# Reading a nanobody interface on a bacterial mRNA interferase

The surface this nanobody covers combines exposed strands with a glycine-rich loop, mixing hydrophobic side chains, positive charges and accessible backbone. It belongs to a bacterial mRNA interferase, an enzyme that cuts messenger RNA.

Target sequence: MKRGEVWWINFDPSVGGEIKKKRPAVIISNDAANKYLNRVQVVPLTCKTERVYPSEALVTFRGKQSKAMADQLTTVSKLRLINRGGRLTDAEMRQVERAAKVQLDLI

Starting nanobody: QVQLVESGGALVQPGGSLRLSCAASGFTFSDNAMRWYRQAPGKEREWVATITAVSGMTAYEDSVKGRFTISRDDARNTVYLQMNSLKPEDTAVYYCAKYNVDDDGSGDYLSWGQGTQVTVSS

The two are predicted to dock like this:
């Protein structure tokens, strides 16, 4: 799994059983961390794009307009990654990075 | 279309071992976490084990930890379940599974094979 890939993530409290809380998210953590740690940092996506706040970025996922919500940046165990659903373009990743910098007050 | 075909189920004595296989087609196997479930007579289907794509991390239901091992071979599109120290309570139909994804996440369901029968009896 690499930075910029979009994965379906299990957000249920347990990693076992039936998954009822599944959302797509883009991996924003660096590839060294992605290779060696048991966890990654992700930014969830939503198809609800009526309003895009400064901590959010428009992206295309599976042919549909979506937004990445950097205000919901979180760490997940790799055990929660269900399947790879796609990959953002470099231009889209730069917008996600900008949104994350806004959220985290970084220059 | 997704196809999952389990095999290797048999009648074994308590303490015995079996290796189940699940041949997969109709999707990019290497992009998907794979799961084993089982259904004992009169019970609901229960999760047994998960193996992630790429990293190959594994998780197990408590009653099978240390006895069962899930593995995958991405070159052969196959997931395995090595079952050791089998007990009568392991008697069940065993299914491999993957989640289907859809656009809104609300209609997502597991894809299952037909299952393979494991019977642990003296």
């Amino acid at each position: 799994m690499k930075r910029g890939e979009v994965w379906w993530i299990n957000f249920d409290p347990s990693v076992g059983g039936e998954i009822k809380k599944k959302r797509p998210a883009v991996i924003i953590s660096n590839d060294a961390a992605n290779k060696y740690l048991n966890r990654v940092q992700v930014v969830p996506l939503t198809c609800k794009t009526e309003r895009v706040y400064p901590s959010e970025a428009l992206v295309t996922f599976r042919g549909k307009q979506s937004k990445a919500m950097a205000d919901q940046l979180t760490t997940v165990s790799k055990l929660r990654l269900i399947n790879r659903g796609g990959r953002l373009t470099d231009a889209e990743m730069r917008q996600v990075e900008r949104a994350a910098k806004v959220q985290l007050d970084l220059i | 279309q997704v196809q999952l075909v389990e095999s290797g189920g048999a009648l074994v004595q308590p303490g015995g071992s079996l290796r189940l296989s699940c041949a997969a087609s109709g999707f990019t196997f290497s992009d998907n976490a794979m799961r084993w479930y089982r259904q004992a007579p009169g019970k609901e289907r229960e999760w047994v084990a998960t193996i992630t794509a790429v990293s190959g991390m594994t998780a197990y239901e408590d009653s099978v930890k240390g006895r069962f091992t899930i593995s995958r071979d991405d070159a052969r599109n196959t997931v395995y379940l090595q079952m050791n120290s089998l007990k009568p309570e392991d008697t069940a139909v065993y299914y491999c599974a993957k989640y289907n994804v859809d656009d809104d996440g609300s209609g997502d369901y597991l894809s299952w094979g037909q299952g393979t029968q494991v019977t642990v009896s003296s």

All complexes here are modelled, and the binding outcomes are predicted from them rather than measured. Numbering runs sequentially along each chain, with no antibody scheme.

At the start, the binder's first recognition loop, CDR1, lies along target Ile82, Asn83 and Arg84. CDR2 covers target Trp7, Lys78 and Leu79, CDR3 reaches Trp8, Ile19 and Lys22, and the framework meets the glycine-rich loop. Every substitution is in the binder, and each mutant is built on and compared with the incumbent, the best design so far.

## p.Asp31Asn + p.Met57Leu

Which tag fits p.Asp31Asn + p.Met57Leu: better, worse or tie?

Prediction: Worse, so the starting design stays. Binder Asp31 in CDR1 forms a salt bridge and a backbone hydrogen bond with target Arg84, while Met57 in CDR2 rests against target Asn38, Lys78 and Leu79. The mutant cannot be placed reliably on the target. Losing the charge or exchanging flexible methionine for branched leucine could each be responsible.

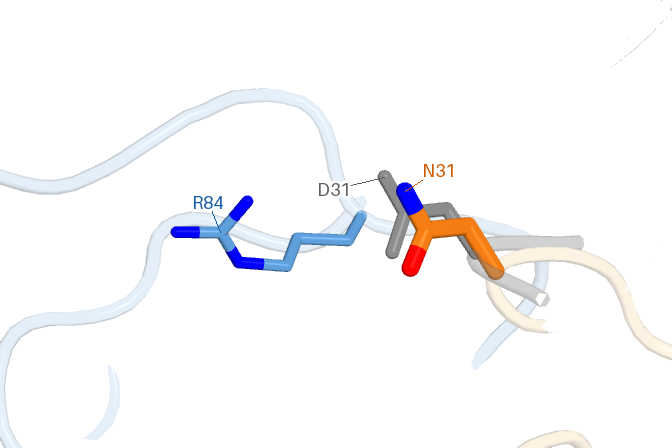
Binder p.Asp31Asn beside target Arg84, with the old side chain gray, the new one orange and the target blue. Dashes in these pictures mark polar contacts in a single prediction; the text goes by what most predictions agree on, which may be fewer bonds.

## p.Asp108Ser

If p.Asp108Ser were made, would the binder lose grip?

Prediction: Yes, its modelled grip loosens, and the mutant is dropped. Binder Asp108 in CDR3 forms a salt bridge with target Lys22, which neutral serine cannot do. That pairing plausibly helps hold the loop in this design, although the mutant's binding geometry is too uncertain to confirm it.

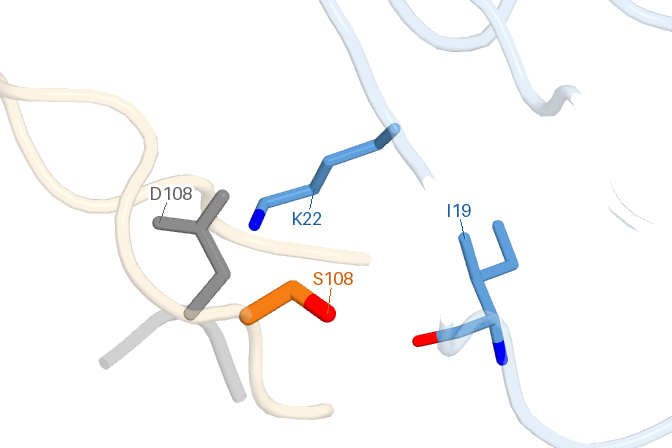
Binder p.Asp108Ser with target Ile19 and Lys22.

## p.Ala33Ser + p.Ser55Glu

What happens to binding with p.Ala33Ser + p.Ser55Glu?

Prediction: It is expected to improve, and this mutant becomes the incumbent. In CDR1, Ser33 keeps alanine's contacts with target Ile82 and adds a hydrogen bond from its hydroxyl to that residue's backbone. In CDR2, Ser55 only grazes target Met1 and Lys78, whereas the longer, acidic Glu55 forms a salt bridge with Lys78. Elsewhere, binder Tyr99 gains a backbone hydrogen bond to target Asn83, and binder Arg35 loses its bond to target Val15. Either substitution, or both, may supply the gain.

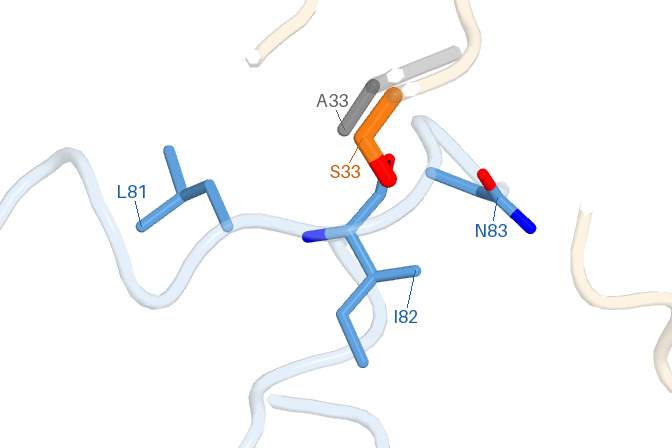
Binder p.Ala33Ser with target Leu81, Ile82 and Asn83.

## p.Ser33Asn + p.Asn100Thr

If we make p.Ser33Asn + p.Asn100Thr, do we lose affinity?

Prediction: Yes, computed affinity falls sharply, and neither is kept. Binder Ser33 fits against the backbone of target Ile82, while Asn100 in CDR3 hardly reaches target Lys22. No dependable complex emerges. Asparagine may be too large for the serine's place, or branched threonine may reshape CDR3.

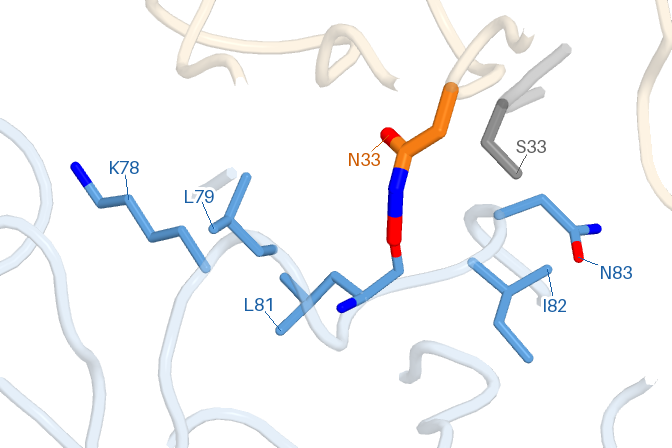
Binder p.Ser33Asn with target Leu79, Leu81, Ile82 and Asn83.

## p.Gly105Phe

Is p.Gly105Phe better, worse or a tie?

Prediction: Roughly a tie, so the incumbent stands. Binder Gly105 in CDR3 has no steady partner, whereas phenylalanine settles against target Trp8, Pro24, Thr46, Cys47 and Phe61. An aromatic ring suits this largely hydrophobic patch, so the contacts do not explain the lack of gain.

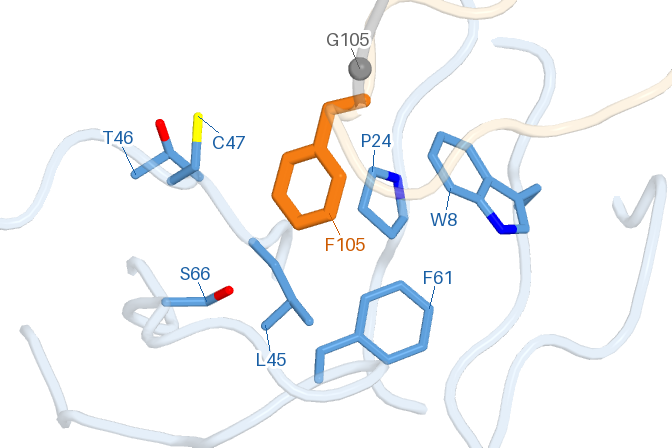
Binder p.Gly105Phe near target Trp8, Pro24 and Phe61, with the old binder laid onto the new pose.

## p.Glu55Ser

Would p.Glu55Ser loosen the binder's hold?

Prediction: Yes, the hold is expected to weaken, and Glu55 stays. Returning to serine removes the salt bridge with target Lys78. Binder Val54 also loses touch with target Met1, and binder Tyr99 loses its backbone bond to target Asn83. This reversal isolates Glu55 as a contributor, probably through its charge and reach.

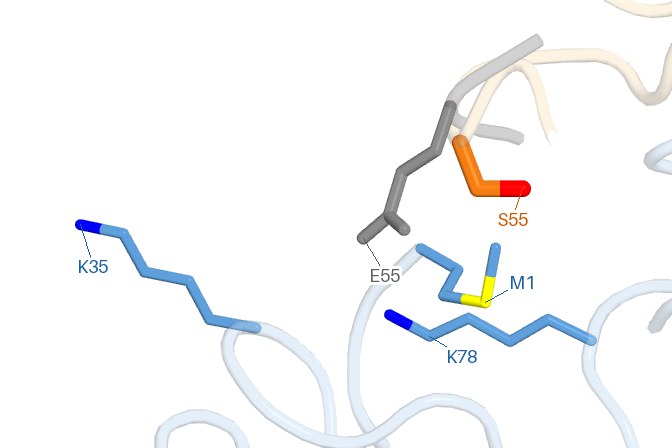
Binder p.Glu55Ser with target Met1, Lys35 and Lys78.

## p.Glu55Arg + p.Tyr99Phe

How does binding respond to p.Glu55Arg + p.Tyr99Phe?

Prediction: Modelled binding gets much weaker, and the pair is discarded. Arginine puts a positive charge where binder Glu55 pairs with target Lys78. In CDR3, phenylalanine lacks the hydroxyl through which Tyr99 bonds to the backbone of target Ile19. Repulsion and the missing bond are both plausible costs, but the mutant has no trustworthy placement to inspect.

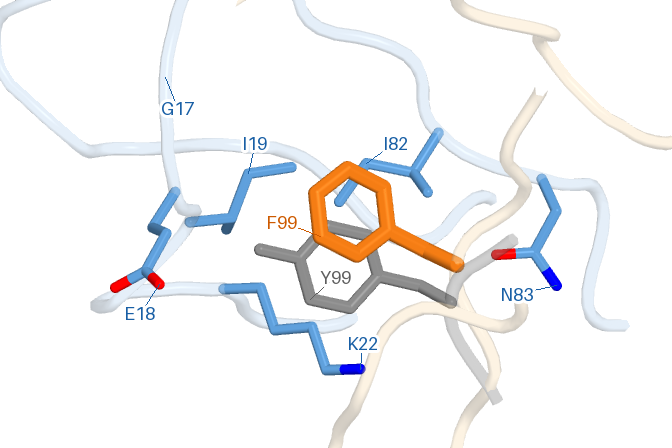
Binder p.Tyr99Phe with target Ile19, Lys22, Ile82 and Asn83.

## p.Tyr99Asp + p.Gly105Phe

Does p.Tyr99Asp + p.Gly105Phe cost affinity?

Prediction: No, computed affinity is about the same, and the incumbent remains. Binder Asp99 gives up tyrosine's contacts with target Ile19 but forms a salt bridge with Lys22, while binder Phe105 meets target Trp8 and Pro24. Since p.Gly105Phe alone also ties, the new charge pair may roughly repay the loss of tyrosine.

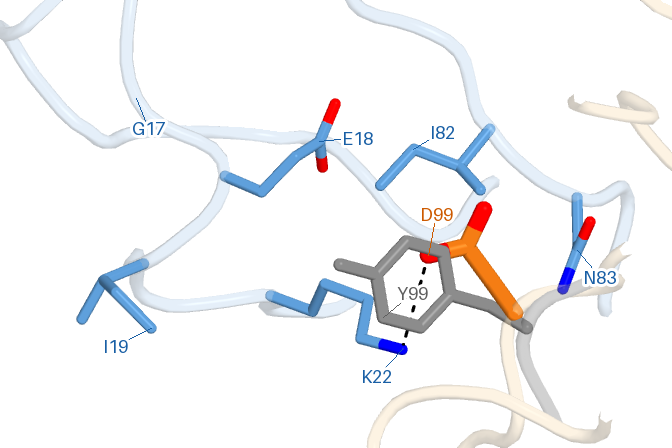
Binder p.Tyr99Asp with target Ile19, Lys22 and Ile82.

## p.Gly105Phe + p.Asp108Ser

Better, worse or tie: where does p.Gly105Phe + p.Asp108Ser fall?

Prediction: Better, and both substitutions join the incumbent. Where glycine has no lasting contact, binder Phe105 lies against target Trp8, Pro24, Leu45, Thr46, Cys47 and Phe61. Binder Ser108 still touches target Lys22, without the salt bridge. Alone, the phenylalanine ties, and the serine harms the starting design, so the two appear to cooperate. Perhaps releasing the salt bridge lets CDR3 seat the ring better, which pays only when the ring is there.

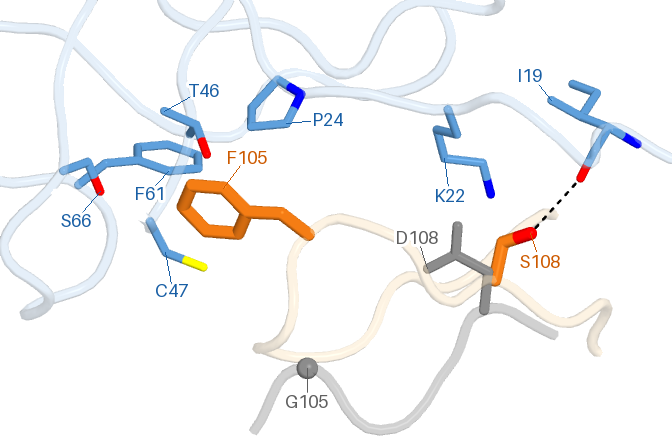
Binder p.Gly105Phe + p.Asp108Ser near target Lys22, Pro24 and Phe61, with the old binder laid onto the new pose.

## p.Val54Trp

Would a p.Val54Trp mutant lose grip on the target?

Prediction: Yes, its modelled grip loosens greatly, so valine stays. Binder Val54 in CDR2 nestles among target Met1, Trp7, Lys78 and Leu81. Tryptophan is also hydrophobic but probably too bulky for that space, although the mutant yields no reliable structure in which to see a clash.

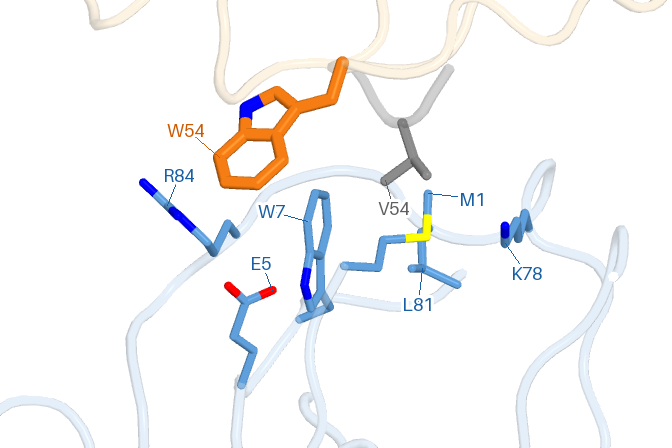
Binder p.Val54Trp with target Met1, Trp7, Lys78 and Leu81.

## p.Val54Gly + p.Tyr99Asp

What happens to binding if we go with p.Val54Gly + p.Tyr99Asp?

Prediction: It is expected to weaken, and the incumbent holds. Binder Gly54 loses valine's packing and merely brushes target Trp7. Binder Asp99 trades contacts with target Gly17, Glu18 and Ile19 for a salt bridge with Lys22, and loses the backbone bond to Asn83. Aspartate's earlier tolerance casts suspicion on glycine, but CDR3 has since changed, so the blame is uncertain.

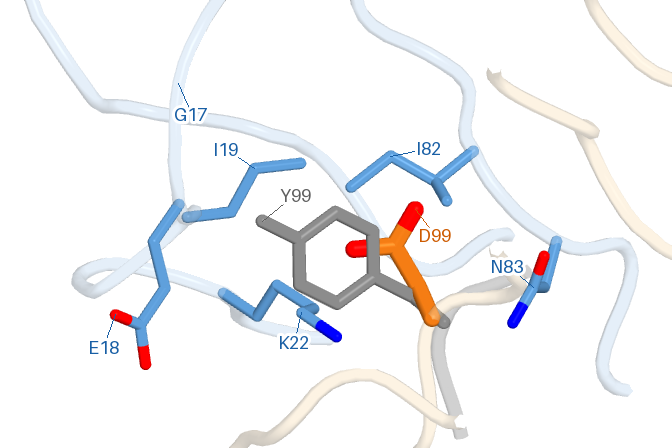
Binder p.Tyr99Asp with target Gly17, Glu18, Ile19 and Lys22.

## p.Glu55Asp + p.Asp103Gln

Do we lose affinity with p.Glu55Asp + p.Asp103Gln?

Prediction: Yes, computed affinity falls, and the pair is set aside. The shorter binder Asp55 keeps the salt bridge with target Lys78. In CDR3, however, neutral Gln103 loses aspartate's bridge to target Arg62, and binder Asn32 also lets go of target Asn83. The lost charge pair is a likely cost, though shortening residue 55 may matter too.

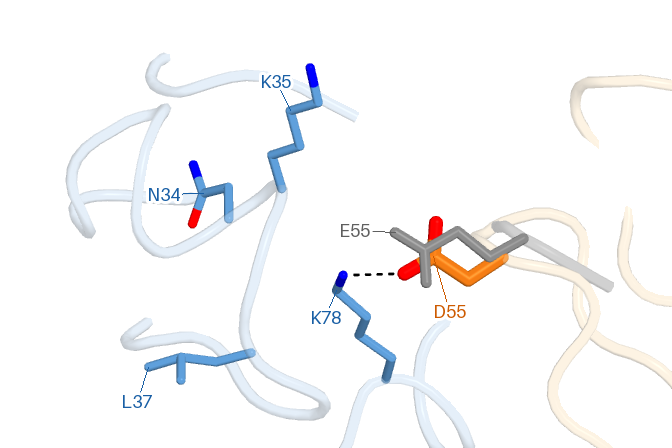
Binder p.Glu55Asp with target Asn34, Lys35 and Lys78.

## p.Phe105Gly

Does p.Phe105Gly rate as better, worse or a tie?

Prediction: Worse, so phenylalanine is retained. Binder Gly105 vacates the patch around target Pro24 and Phe61 and only skims Trp8 and Lys22. Binder Asn32 also loses its packing against target Asn83. With Ser108 in the binder, the ring contributes, presumably by burying hydrophobic surface.

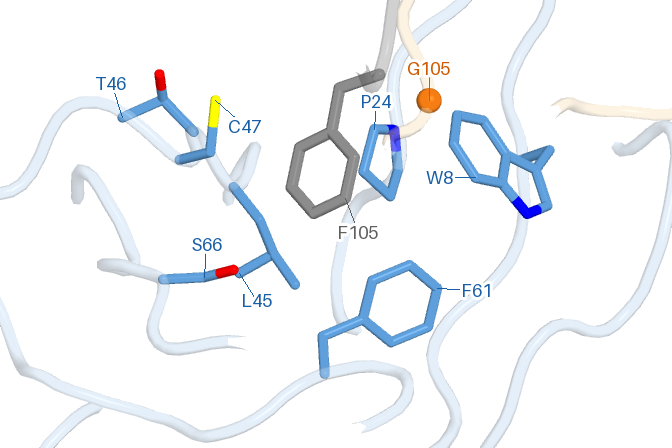
Binder p.Phe105Gly with target Trp8, Pro24, Cys47 and Phe61.

## p.Ser33Ala + p.Glu55Lys

Would the binder's grip slip with p.Ser33Ala + p.Glu55Lys?

Prediction: Yes, a far looser grip is expected, and neither is adopted. Alanine removes the binder hydroxyl that bonds to target Ile82, and lysine replaces the acid facing target Lys78 with a like charge. The complex cannot be modelled with confidence. Both mutants with a basic residue 55 fare very poorly, which suggests repulsion, though each carries a second substitution.

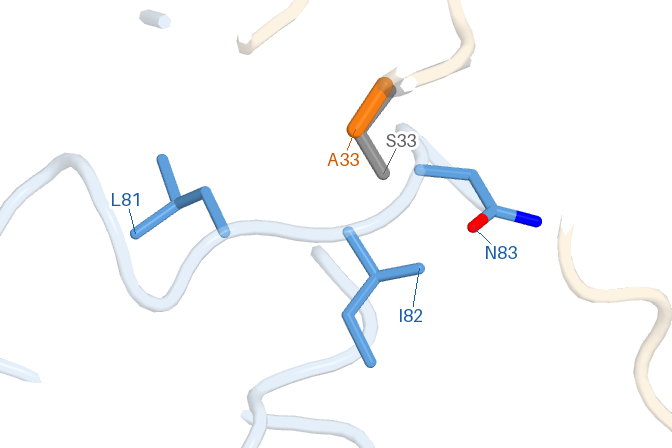
Binder p.Ser33Ala with target Leu81, Ile82 and Asn83.

## p.Thr52Tyr + p.Asp103Lys

What does p.Thr52Tyr + p.Asp103Lys do to binding?

Prediction: Modelled binding weakens, leaving the incumbent in place. In CDR2, Tyr52 keeps threonine's contact with target Leu79 and adds a hydrogen bond to the backbone of Val15. Binder Lys103 loses the salt bridge with target Arg62, while binder Val54 and Glu55 shed some packing. The charge reversal, or a CDR2 nudged by the larger ring, may outweigh the new bond.

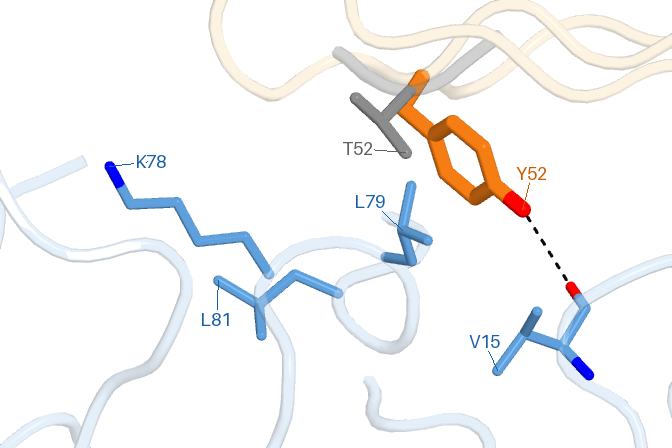
Binder p.Thr52Tyr with target Val15, Lys78 and Leu79.

## p.Ser33Ala + p.Phe105Gly

If we make p.Ser33Ala + p.Phe105Gly, does affinity drop?

Prediction: Yes, computed affinity drops steeply, and the mutant is rejected. Binder Ala33 keeps only the backbone pairing with target Ile82, and binder Gly105 leaves the hydrophobic patch. Binder Val54 also loses target Lys78 and Leu81. The fall exceeds that of p.Phe105Gly alone, suggesting that Ser33 contributes in its own right, probably through its hydroxyl.

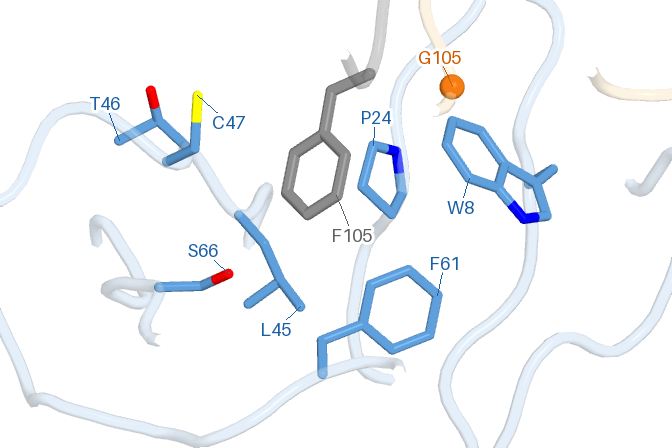
Binder p.Phe105Gly with target Trp8, Pro24, Leu45 and Phe61.

## p.Val101Phe

Which tag fits p.Val101Phe: better, worse or tie?

Prediction: Better by a wide margin, making it the incumbent. Binder Val101 in CDR3 touches target Trp8 and Lys22; phenylalanine keeps both and extends to Ile82 and Asn83. Binder Ser33 gains a backbone hydrogen bond to target Asn83, and binder Asp103 now presses against target Arg62. The larger ring appears to fill space between the surfaces held by CDR3 and CDR1.

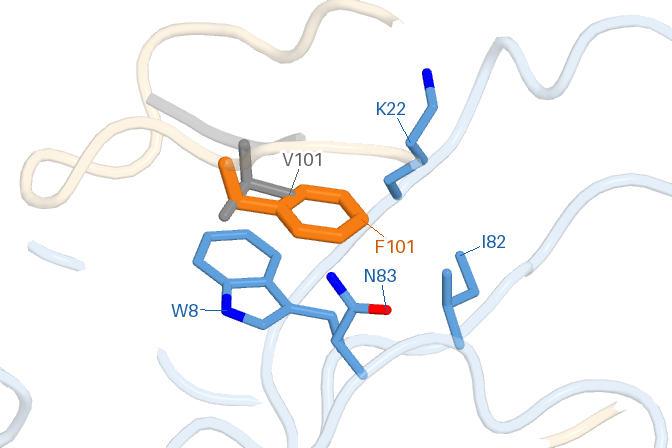
Binder p.Val101Phe with target Trp8, Lys22, Ile82 and Asn83.

## p.Ala33Ser + p.Ser55Glu + p.Val101Phe + p.Gly105Phe + p.Asp108Ser

Together, these substitutions give the best design overall. Its interface is modelled with confidence, and its predicted binding is far better than that of the starting nanobody.

Final nanobody: QVQLVESGGALVQPGGSLRLSCAASGFTFSDNSMRWYRQAPGKEREWVATITAVEGMTAYEDSVKGRFTISRDDARNTVYLQMNSLKPEDTAVYYCAKYNFDDDFSGSYLSWGQGTQVTVSS

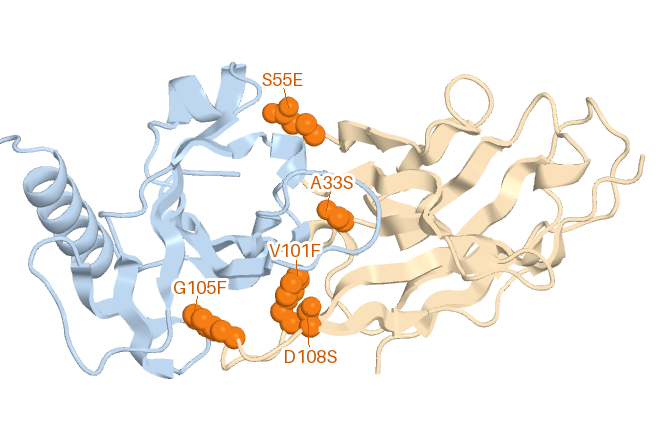
The whole final complex, with the target pale blue, the binder pale orange and the side chains that differ from the start as orange spheres.

## What does this target want from a binder?

The predictions favor aromatic rings in CDR3: Phe101 spanning target Trp8 and Ile82, and Phe105 on the patch around target Pro24 and Phe61. The benefit of Phe105 appears only alongside binder Ser108, so the two are best treated as a pair. Smaller side chains suit other positions, with Ser33 bonding to the backbone of target Ile82 and Val54 fitting beside target Trp7.

They also favor acids opposite the target's bases: binder Asp31, Glu55 and Asp103 face target Arg84, Lys78 and Arg62 respectively, though only Glu55 is tested alone. Binder Tyr99 holds the target's loop at Ile19, with aspartate tolerated in one setting.

The predictions argue against tryptophan at binder position 54 and against Ser108 without Phe105. Less directly, because the evidence comes from paired substitutions, they discourage glycine at 54, asparagine at 33 and positive charge at 55 or 103.